Nanobody variants against a Beauveria tetratricopeptide repeat protein

The target is a tetratricopeptide repeat protein from Beauveria: MPYFKMPAYFKKPDYRDWPEEQQLRWCDNQIQLIDAALEAEDYLTALHFCDVALERIGYWPRYSFYIKLLYIYKSRACRCLGRDAEAAVWYKRAKIEYDRENRGE

The starting nanobody, numbered sequentially along its chain, is: QVQLQESGGGLVQAGGSLRLSCAASGSSSGFNFMGWYRQAPGKLRELVAAIVDNEFILYADSVKGRFTISRDNAKNTVYLQMNSLKAEDTAVYYCNAWKLRPSGSGQYWGQGTQVTVSS

The predicted pose of the binder on its target:
Amino acid sequence: MPYFKMPAYFKKPDYRDWPEEQQLRWCDNQIQLIDAALEAEDYLTALHFCDVALERIGYWPRYSFYIKLLYIYKSRACRCLGRDAEAAVWYKRAKIEYDRENRGE
Amino acid sequence: QVQLQESGGGLVQAGGSLRLSCAASGSSSGFNFMGWYRQAPGKLRELVAAIVDNEFILYADSVKGRFTISRDNAKNTVYLQMNSLKAEDTAVYYCNAWKLRPSGSGQYWGQGTQVTVSS
């Protein structure tokens, strides 16, 4: 950034420090990007966006709903690419998260 | 060719209930994901509830405890029972289903059904 009269309040927050509402809105936006990629049958792009989302979410409070959904989307994309073993791994991770969240079900 | 048809939307008072239905036609079974998304004006489409492989269920936190998803495999139909409705549940509700390759592939959407919750 060139130096021009930058105000002190211009400090750009690290996404790790975003308020919860912004974190959740970002998650919703990422899900929409992944949905669009899956609808276009662009499974590699869908996987990439899932990986970006999972990495960033890891810095936030545990949002189990988004974690499970991202694992399911990864499993789906993998199966559509013919990567059945990978798909099974991601499906199992979604099931583990579901069981952890809903202990006693 | 798969077609998804939603029904059961309408106008309801806050605190009331509706039951949405989505029937799949034109294809054999084979959906490994069936669920409901919703989109309110000016908002992004969001997943509300889904059944994955008849093994586990997803619910958005905003509807957990109030909405119940269920599926009748014999009829290829998924239901969303919506109780304790709130103004923020007002949206177009879309049925969504997914098949795996190679038996038929891709994602399918219904046309949507309007749910309006008045105070």
């Amino acid at each position: 950034m060139p130096y021009f009269k930058m105000p002190a309040y211009f400090k750009k927050p690290d996404y790790r420090d975003w308020p919860e509402e912004q974190q959740l809105r970002w998650c919703d936006n990422q899900i929409q990007l992944i949905d669009a990629a899956l609808e276009a049958e662009d499974y590699l792009t869908a996987l990439h966006f899932c990986d970006v989302a999972l990495e960033r979410i890891g810095y936030w409070p545990r949002y189990s709903f988004y974690i499970k959904l991202l694992y399911i989307y990864k499993s789906r994309a993998c199966r559509c690419l013919g990567r059945d073993a990978e798909a099974a791994v991601w499906y199992k991770r979604a099931k583990i998260e579901y069981d952890r969240e809903n202990r006693g079900e | 060719q798969v077609q998804l048809q939603e029904s059961g939307g309408g106008l309801v008072q806050a605190g009331g209930s509706l039951r949405l239905s989505c029937a799949a036609s034109g294809s054999s079974s084979g959906f490994n994901f069936m669920g409901w998304y919703r989109q309110a004006p000016g908002k992004l489409r969001e997943l509300v509830a889904a059944i994955v492989d008849n093994e586990f269920i997803l619910y958005a936190d905003s509807v957990k405890g109030r909405f119940t998803i269920s599926r009748d495999n014999a009829k290829n139909t998924v239901y969303l029972q919506m109780n304790s409705l709130k103004a923020e549940d007002t949206a177009v509700y879309y049925c969504n289903a997914w098949k795996l390759r190679p038996s038929g592939s891709g994602q399918y959407w219904g046309q949507g059904t309007q749910v309006t919750v008045s105070s």

Nothing here was measured; all structures and outcomes are computed predictions.

The first mutant carries Phe56Val and Ile57Ala in the binder's CDR2. Phe56 lies against the target's Ile72, Tyr91, Ala94, Lys95 and Tyr98, while Ile57 grazes Tyr98. The swap is predicted to make a far stronger binder, and it becomes the incumbent. Val56 keeps target Tyr91, Lys95 and Tyr98, and binder Arg45 gains a backbone hydrogen bond to target Gln32. A smaller residue at 56 may seat better on this helical surface, though neither change is isolated.

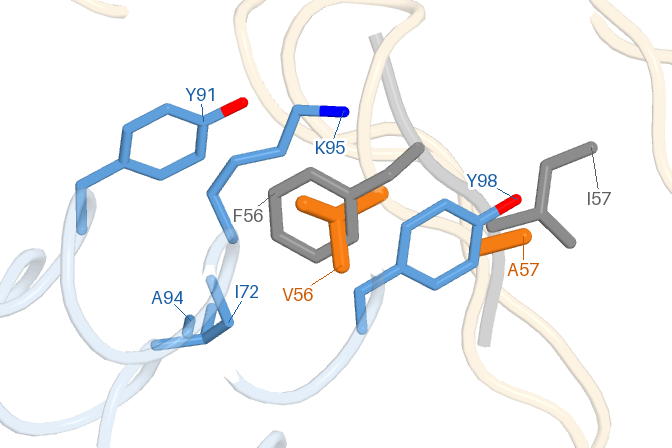
Phe56Val and Ile57Ala, old side chains gray and new ones orange, with target Ile72, Tyr91, Ala94, Lys95 and Tyr98 in blue. Each close-up shows one of several predicted models, with close polar atoms joined by dashes; the text counts only contacts that most of the models share.

Glu55Asp and Tyr59Leu are also in CDR2. Glu55 hydrogen-bonds to target Tyr91 and rests against Lys95, while Tyr59 brushes target Phe65. Predicted affinity is severely compromised. No reliable pose emerges, so it is only a guess that the shorter aspartate fails to reach Tyr91.

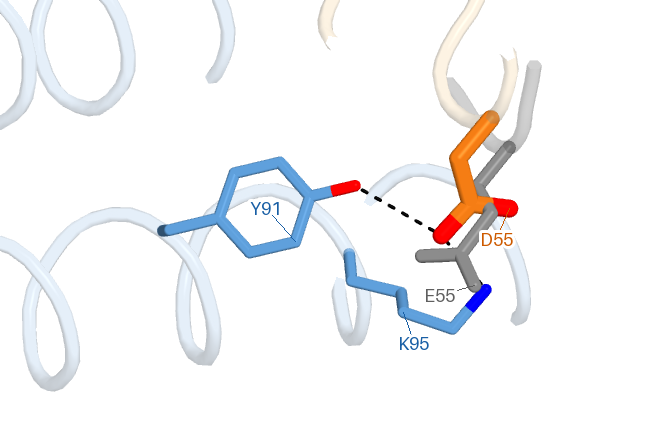
Glu55Asp beside target Tyr91 and Lys95.

Glu55Tyr alone replaces that same partner of target Tyr91 and Lys95. The computed outcome is a large loss of binding. The binder cannot be placed with confidence, but perhaps a bulky ring fits poorly where a flexible acid sat.

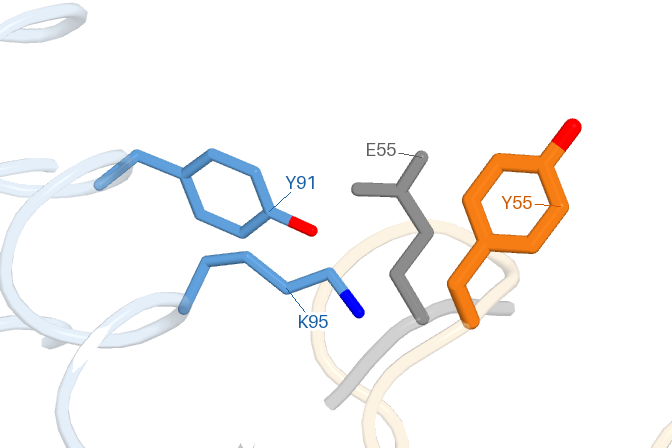
Glu55Tyr laid onto the incumbent's pose, with target Tyr91 and Lys95.

The next mutant pairs Leu58Trp in CDR2 with Ser105Ile in CDR3, where the old residues touch target Lys68 and Glu41, respectively. The pair is expected to render the binder far less potent than the incumbent. Its placement is uncertain; tryptophan may crowd the target helix, but either change could be responsible.

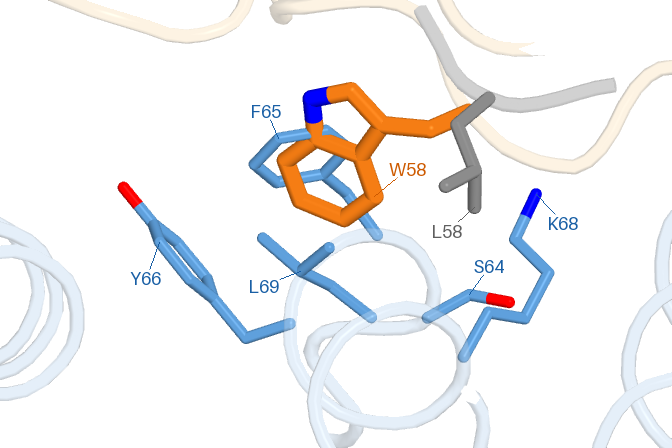
Leu58Trp laid onto the incumbent's pose, with target Phe65, Lys68 and Leu69.

Glu55Asn removes the charge beside target Tyr91 and Lys95, and Gly104Thr alters a CDR3 residue that skims target Glu41 and Tyr43. This mutant is a weaker predicted hit than the incumbent. Asn55 keeps both contacts, but the losses elsewhere include binder Arg45's salt bridge to target Glu39. Negative charge near Lys95 may matter beyond the hydrogen bond, or the threonine may disturb CDR3.

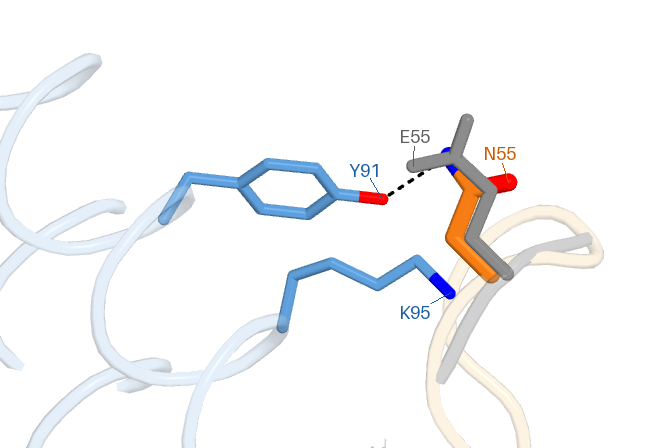
Glu55Asn beside target Tyr91 and Lys95.

Val56Phe comes with Leu100Phe in CDR3. Val56 contacts target Tyr91, Lys95 and Tyr98, and Leu100 leans on target Arg79. Swapping in both rings leaves a much weaker binder in the prediction. Phe56 regains target Ile72 and Ala94, and Phe100 adds target Arg76 and Cys80, but binder Glu55 comes off Lys95. The added bulk may buy contacts at the expense of overall fit.

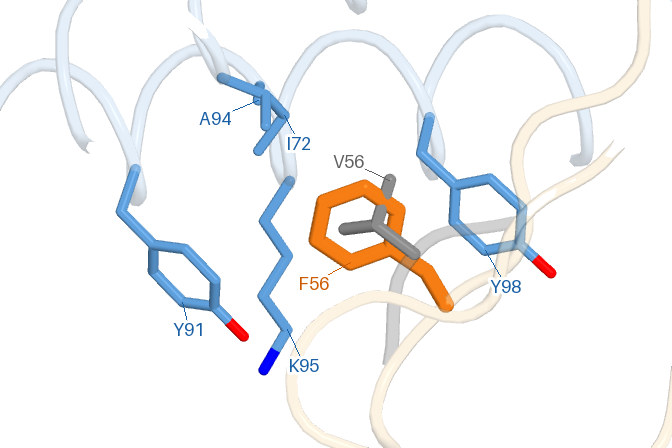
Val56Phe among target Ile72, Tyr91, Ala94, Lys95 and Tyr98.

Glu55Gly removes the side chain that meets target Tyr91 and Lys95. Modelled affinity falls sharply. The binder shifts, Gly55 only grazes target Tyr98, and binder Asp53 and Val56 both leave Tyr91. This suggests that the glutamate helps hold the whole loop in place.

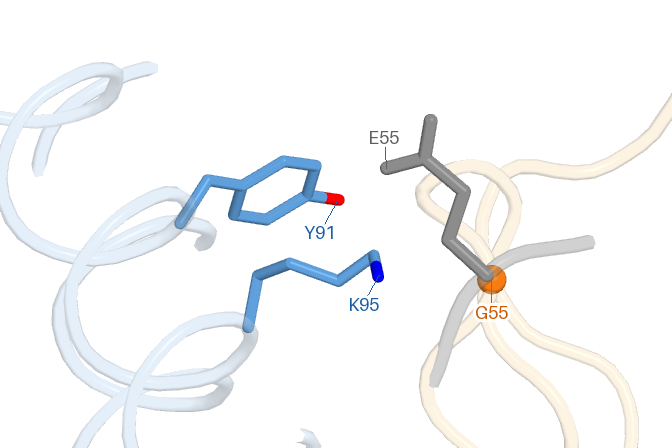
Glu55Gly beside target Tyr91 and Lys95.

Val52Arg and Val56Tyr replace CDR2 valines, the first lying against target Ile72 and Tyr91, the second against Tyr91, Lys95 and Tyr98. The predicted outcome is a loss of binding. The binder docks differently, with Arg52 hydrogen-bonding to the backbone of target Arg62, and Tyr56 to target Glu20. Presumably the original site accommodates the larger pair poorly.

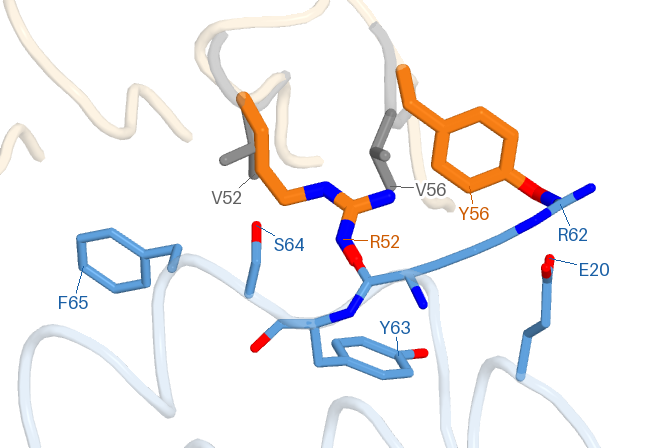
Val56Tyr and Val52Arg near target Glu20, Arg62 and Phe65, with the incumbent laid onto the new pose.

Val52Arg is next combined with Phe33Leu in CDR1. Both old residues touch target Ile72, and Val52 also meets Tyr91. These changes are predicted to render the binder far less potent. The pose is again different, with Leu33 on target Phe65 and Arg52 forming a salt bridge to target Glu101. Both arginine mutants relocate, suggesting that a long, charged residue at 52 is ill suited to this hydrophobic patch.

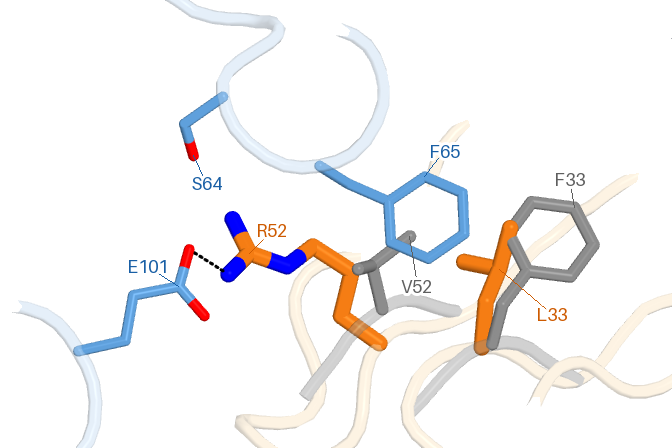
Val52Arg and Phe33Leu near target Ser64, Phe65 and Glu101, with the incumbent laid onto the new pose.

Val56Ile adds a carbon to the side chain facing target Tyr91, Lys95 and Tyr98. The mutant is a stronger predicted hit and becomes the incumbent. Ile56 keeps those contacts and also reaches target Ala94, probably filling a small gap without the bulk of a ring.

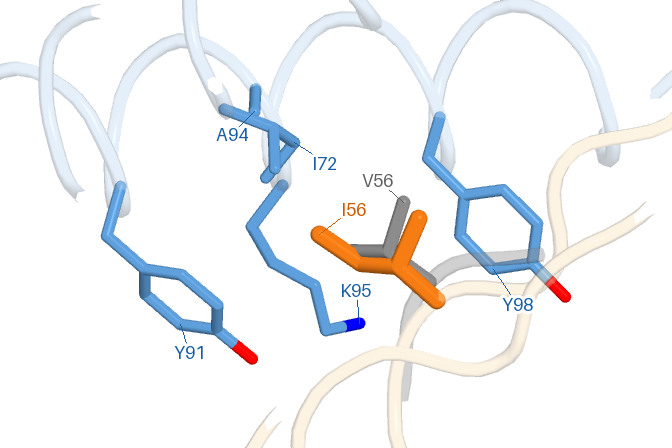
Val56Ile among target Ile72, Tyr91, Ala94, Lys95 and Tyr98.

Ile56Tyr comes with Leu100Gly. Ile56 sits against target Tyr91, Ala94, Lys95 and Tyr98, while Leu100 now only brushes target Arg79. The swap is expected to leave a far weaker binder. There is no dependable pose to explain why, although the result fits the other mutants that introduce a ring at 56.

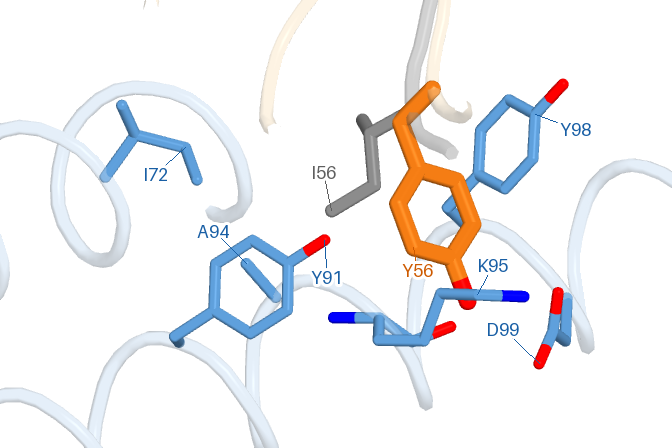
Ile56Tyr laid onto the incumbent's pose, with target Tyr91, Ala94, Lys95 and Tyr98.

Ala57Ile restores a starting residue, alongside Ser103Gly in CDR3. Ala57 just reaches target Tyr98, and Ser103 has no consistent partner. Predicted affinity improves, and both changes pass into the incumbent. Ile57 settles against Tyr98, and Gly103 skims target Glu41 and Cys80. Binder Ser105 gains hydrogen bonds to target Tyr43 and Arg76, while binder Trp98 trades target Leu38 for Ile72. Better packing at 57, a more pliable CDR3, or both could be responsible.

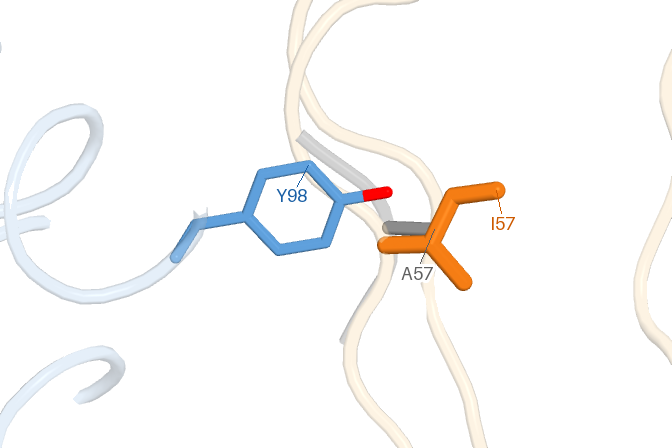
Ala57Ile beside target Tyr98.

Gly104Arg changes a CDR3 residue in light contact with target Tyr43 and Cys80. The computed outcome is no real change in binding, so the incumbent stays. Arg104 only grazes those residues and target Glu41, with no salt bridge, which suggests a position at the edge of the interface.

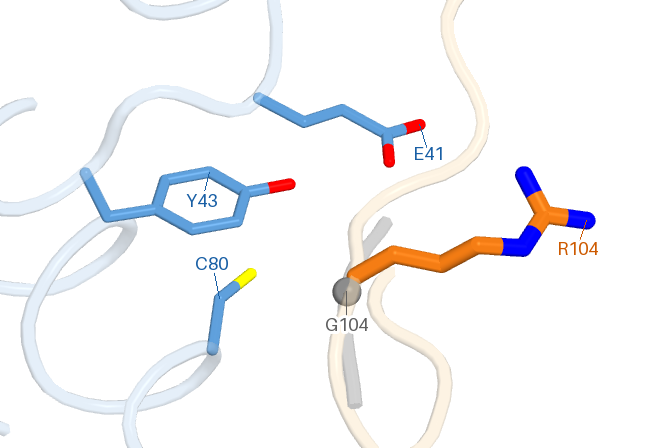
Gly104Arg near target Glu41, Tyr43 and Cys80.

Leu58Trp is now paired with Ser105Arg. Leu58 nestles among target Phe65, Lys68 and Ile72, and Ser105 hydrogen-bonds to target Tyr43 and Arg76. The pair is modelled as rendering the binder much less potent. No trustworthy pose results; crowding at 58 and repulsion between Arg105 and target Arg76 are both plausible.

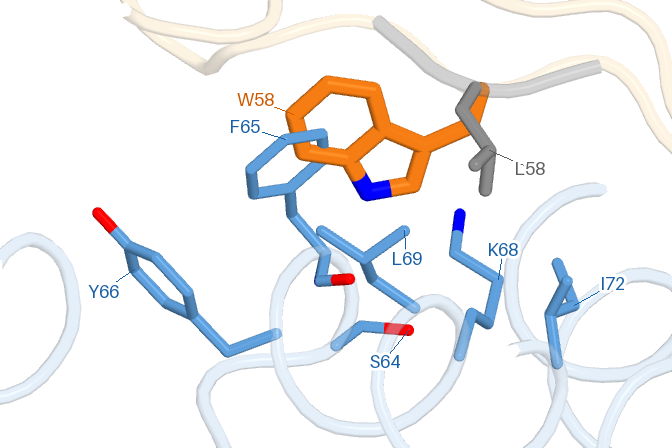
Leu58Trp laid onto the incumbent's pose, with target Phe65, Lys68, Leu69 and Ile72.

Ile56Phe and Ile57Pro replace neighbours that share target Tyr98, with Ile56 also touching Tyr91, Ala94 and Lys95. This mutant is a far weaker predicted hit than the incumbent. The local contacts survive, but binder Leu58, Trp98 and Ser105 lose their contacts with target Phe65, Ile72 and Arg76, respectively. The ring or the rigid proline may alter how the whole binder sits.

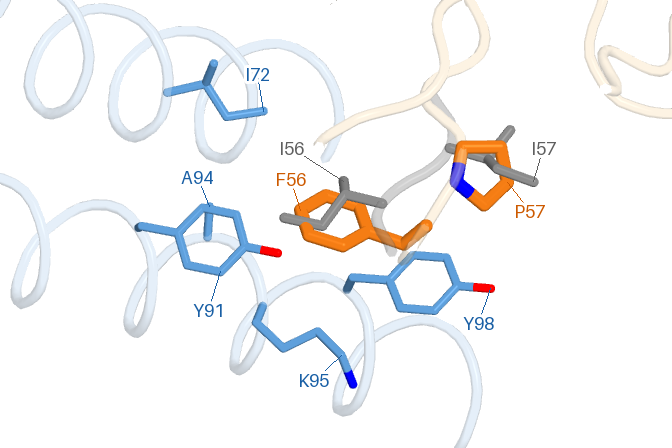
Ile56Phe and Ile57Pro among target Ile72, Tyr91, Ala94, Lys95 and Tyr98.

Leu58Val shortens the side chain lying against target Phe65, Lys68 and Ile72. Swapping in valine is predicted to weaken binding. Val58 no longer reaches Ile72, nor does binder Trp98, and binder Ser105 loses its hydrogen bonds. Leucine's length seems to support the fit of CDR3 as well as its own.

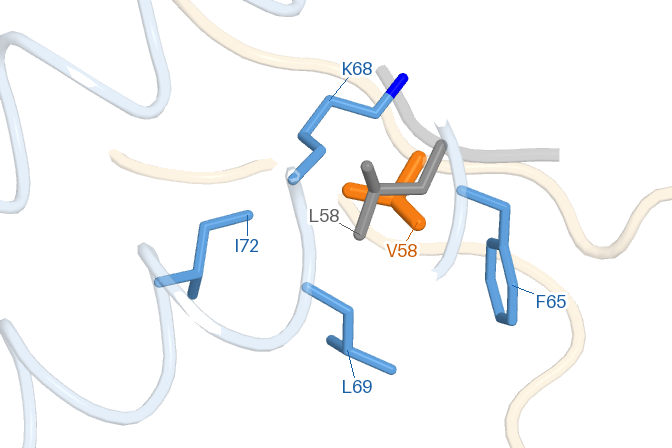
Leu58Val among target Phe65, Lys68, Leu69 and Ile72.

The best design overall differs from the start by Phe56Ile and Ser103Gly, has a confidently modelled interface, and is predicted to bind far better: QVQLQESGGGLVQAGGSLRLSCAASGSSSGFNFMGWYRQAPGKLRELVAAIVDNEIILYADSVKGRFTISRDNAKNTVYLQMNSLKAEDTAVYYCNAWKLRPGGSGQYWGQGTQVTVSS

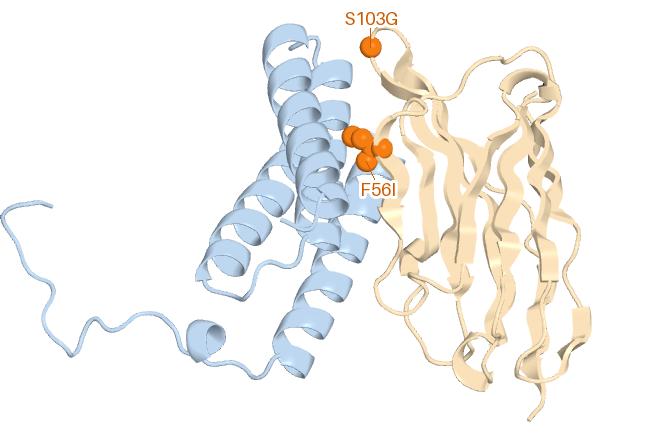
The whole final complex, target pale blue and binder pale orange, with the changes at 56 and 103 as orange spheres.

For this target, the predictions favor a CDR2 that lays medium-sized aliphatic side chains against the helices: Val52 on target Ile72, Ile56 among Tyr91, Ala94, Lys95 and Tyr98, Ile57 on Tyr98, and Leu58 across Phe65, Lys68 and Ile72. They also favor glutamate at binder position 55, beside target Tyr91 and Lys95, since every mutant replacing it fares worse.

In CDR3, the favored design has Trp98 on target Ile72 and Arg76, Leu100 on target Arg79, glycine at 103, and a small, polar Ser105 bonding to target Tyr43 and Arg76. Its framework contacts, left unvaried, include Tyr37 with target Tyr73, Leu47 with target Phe65 and Leu69, and salt bridges from Arg45 and Lys64 to target Glu39 and Glu101.

The predictions argue most directly against glycine or tyrosine at binder position 55 and valine at 58. They also disfavor rings at 56, tryptophan at 58 and arginine at 52, though each of those was tried only alongside another change.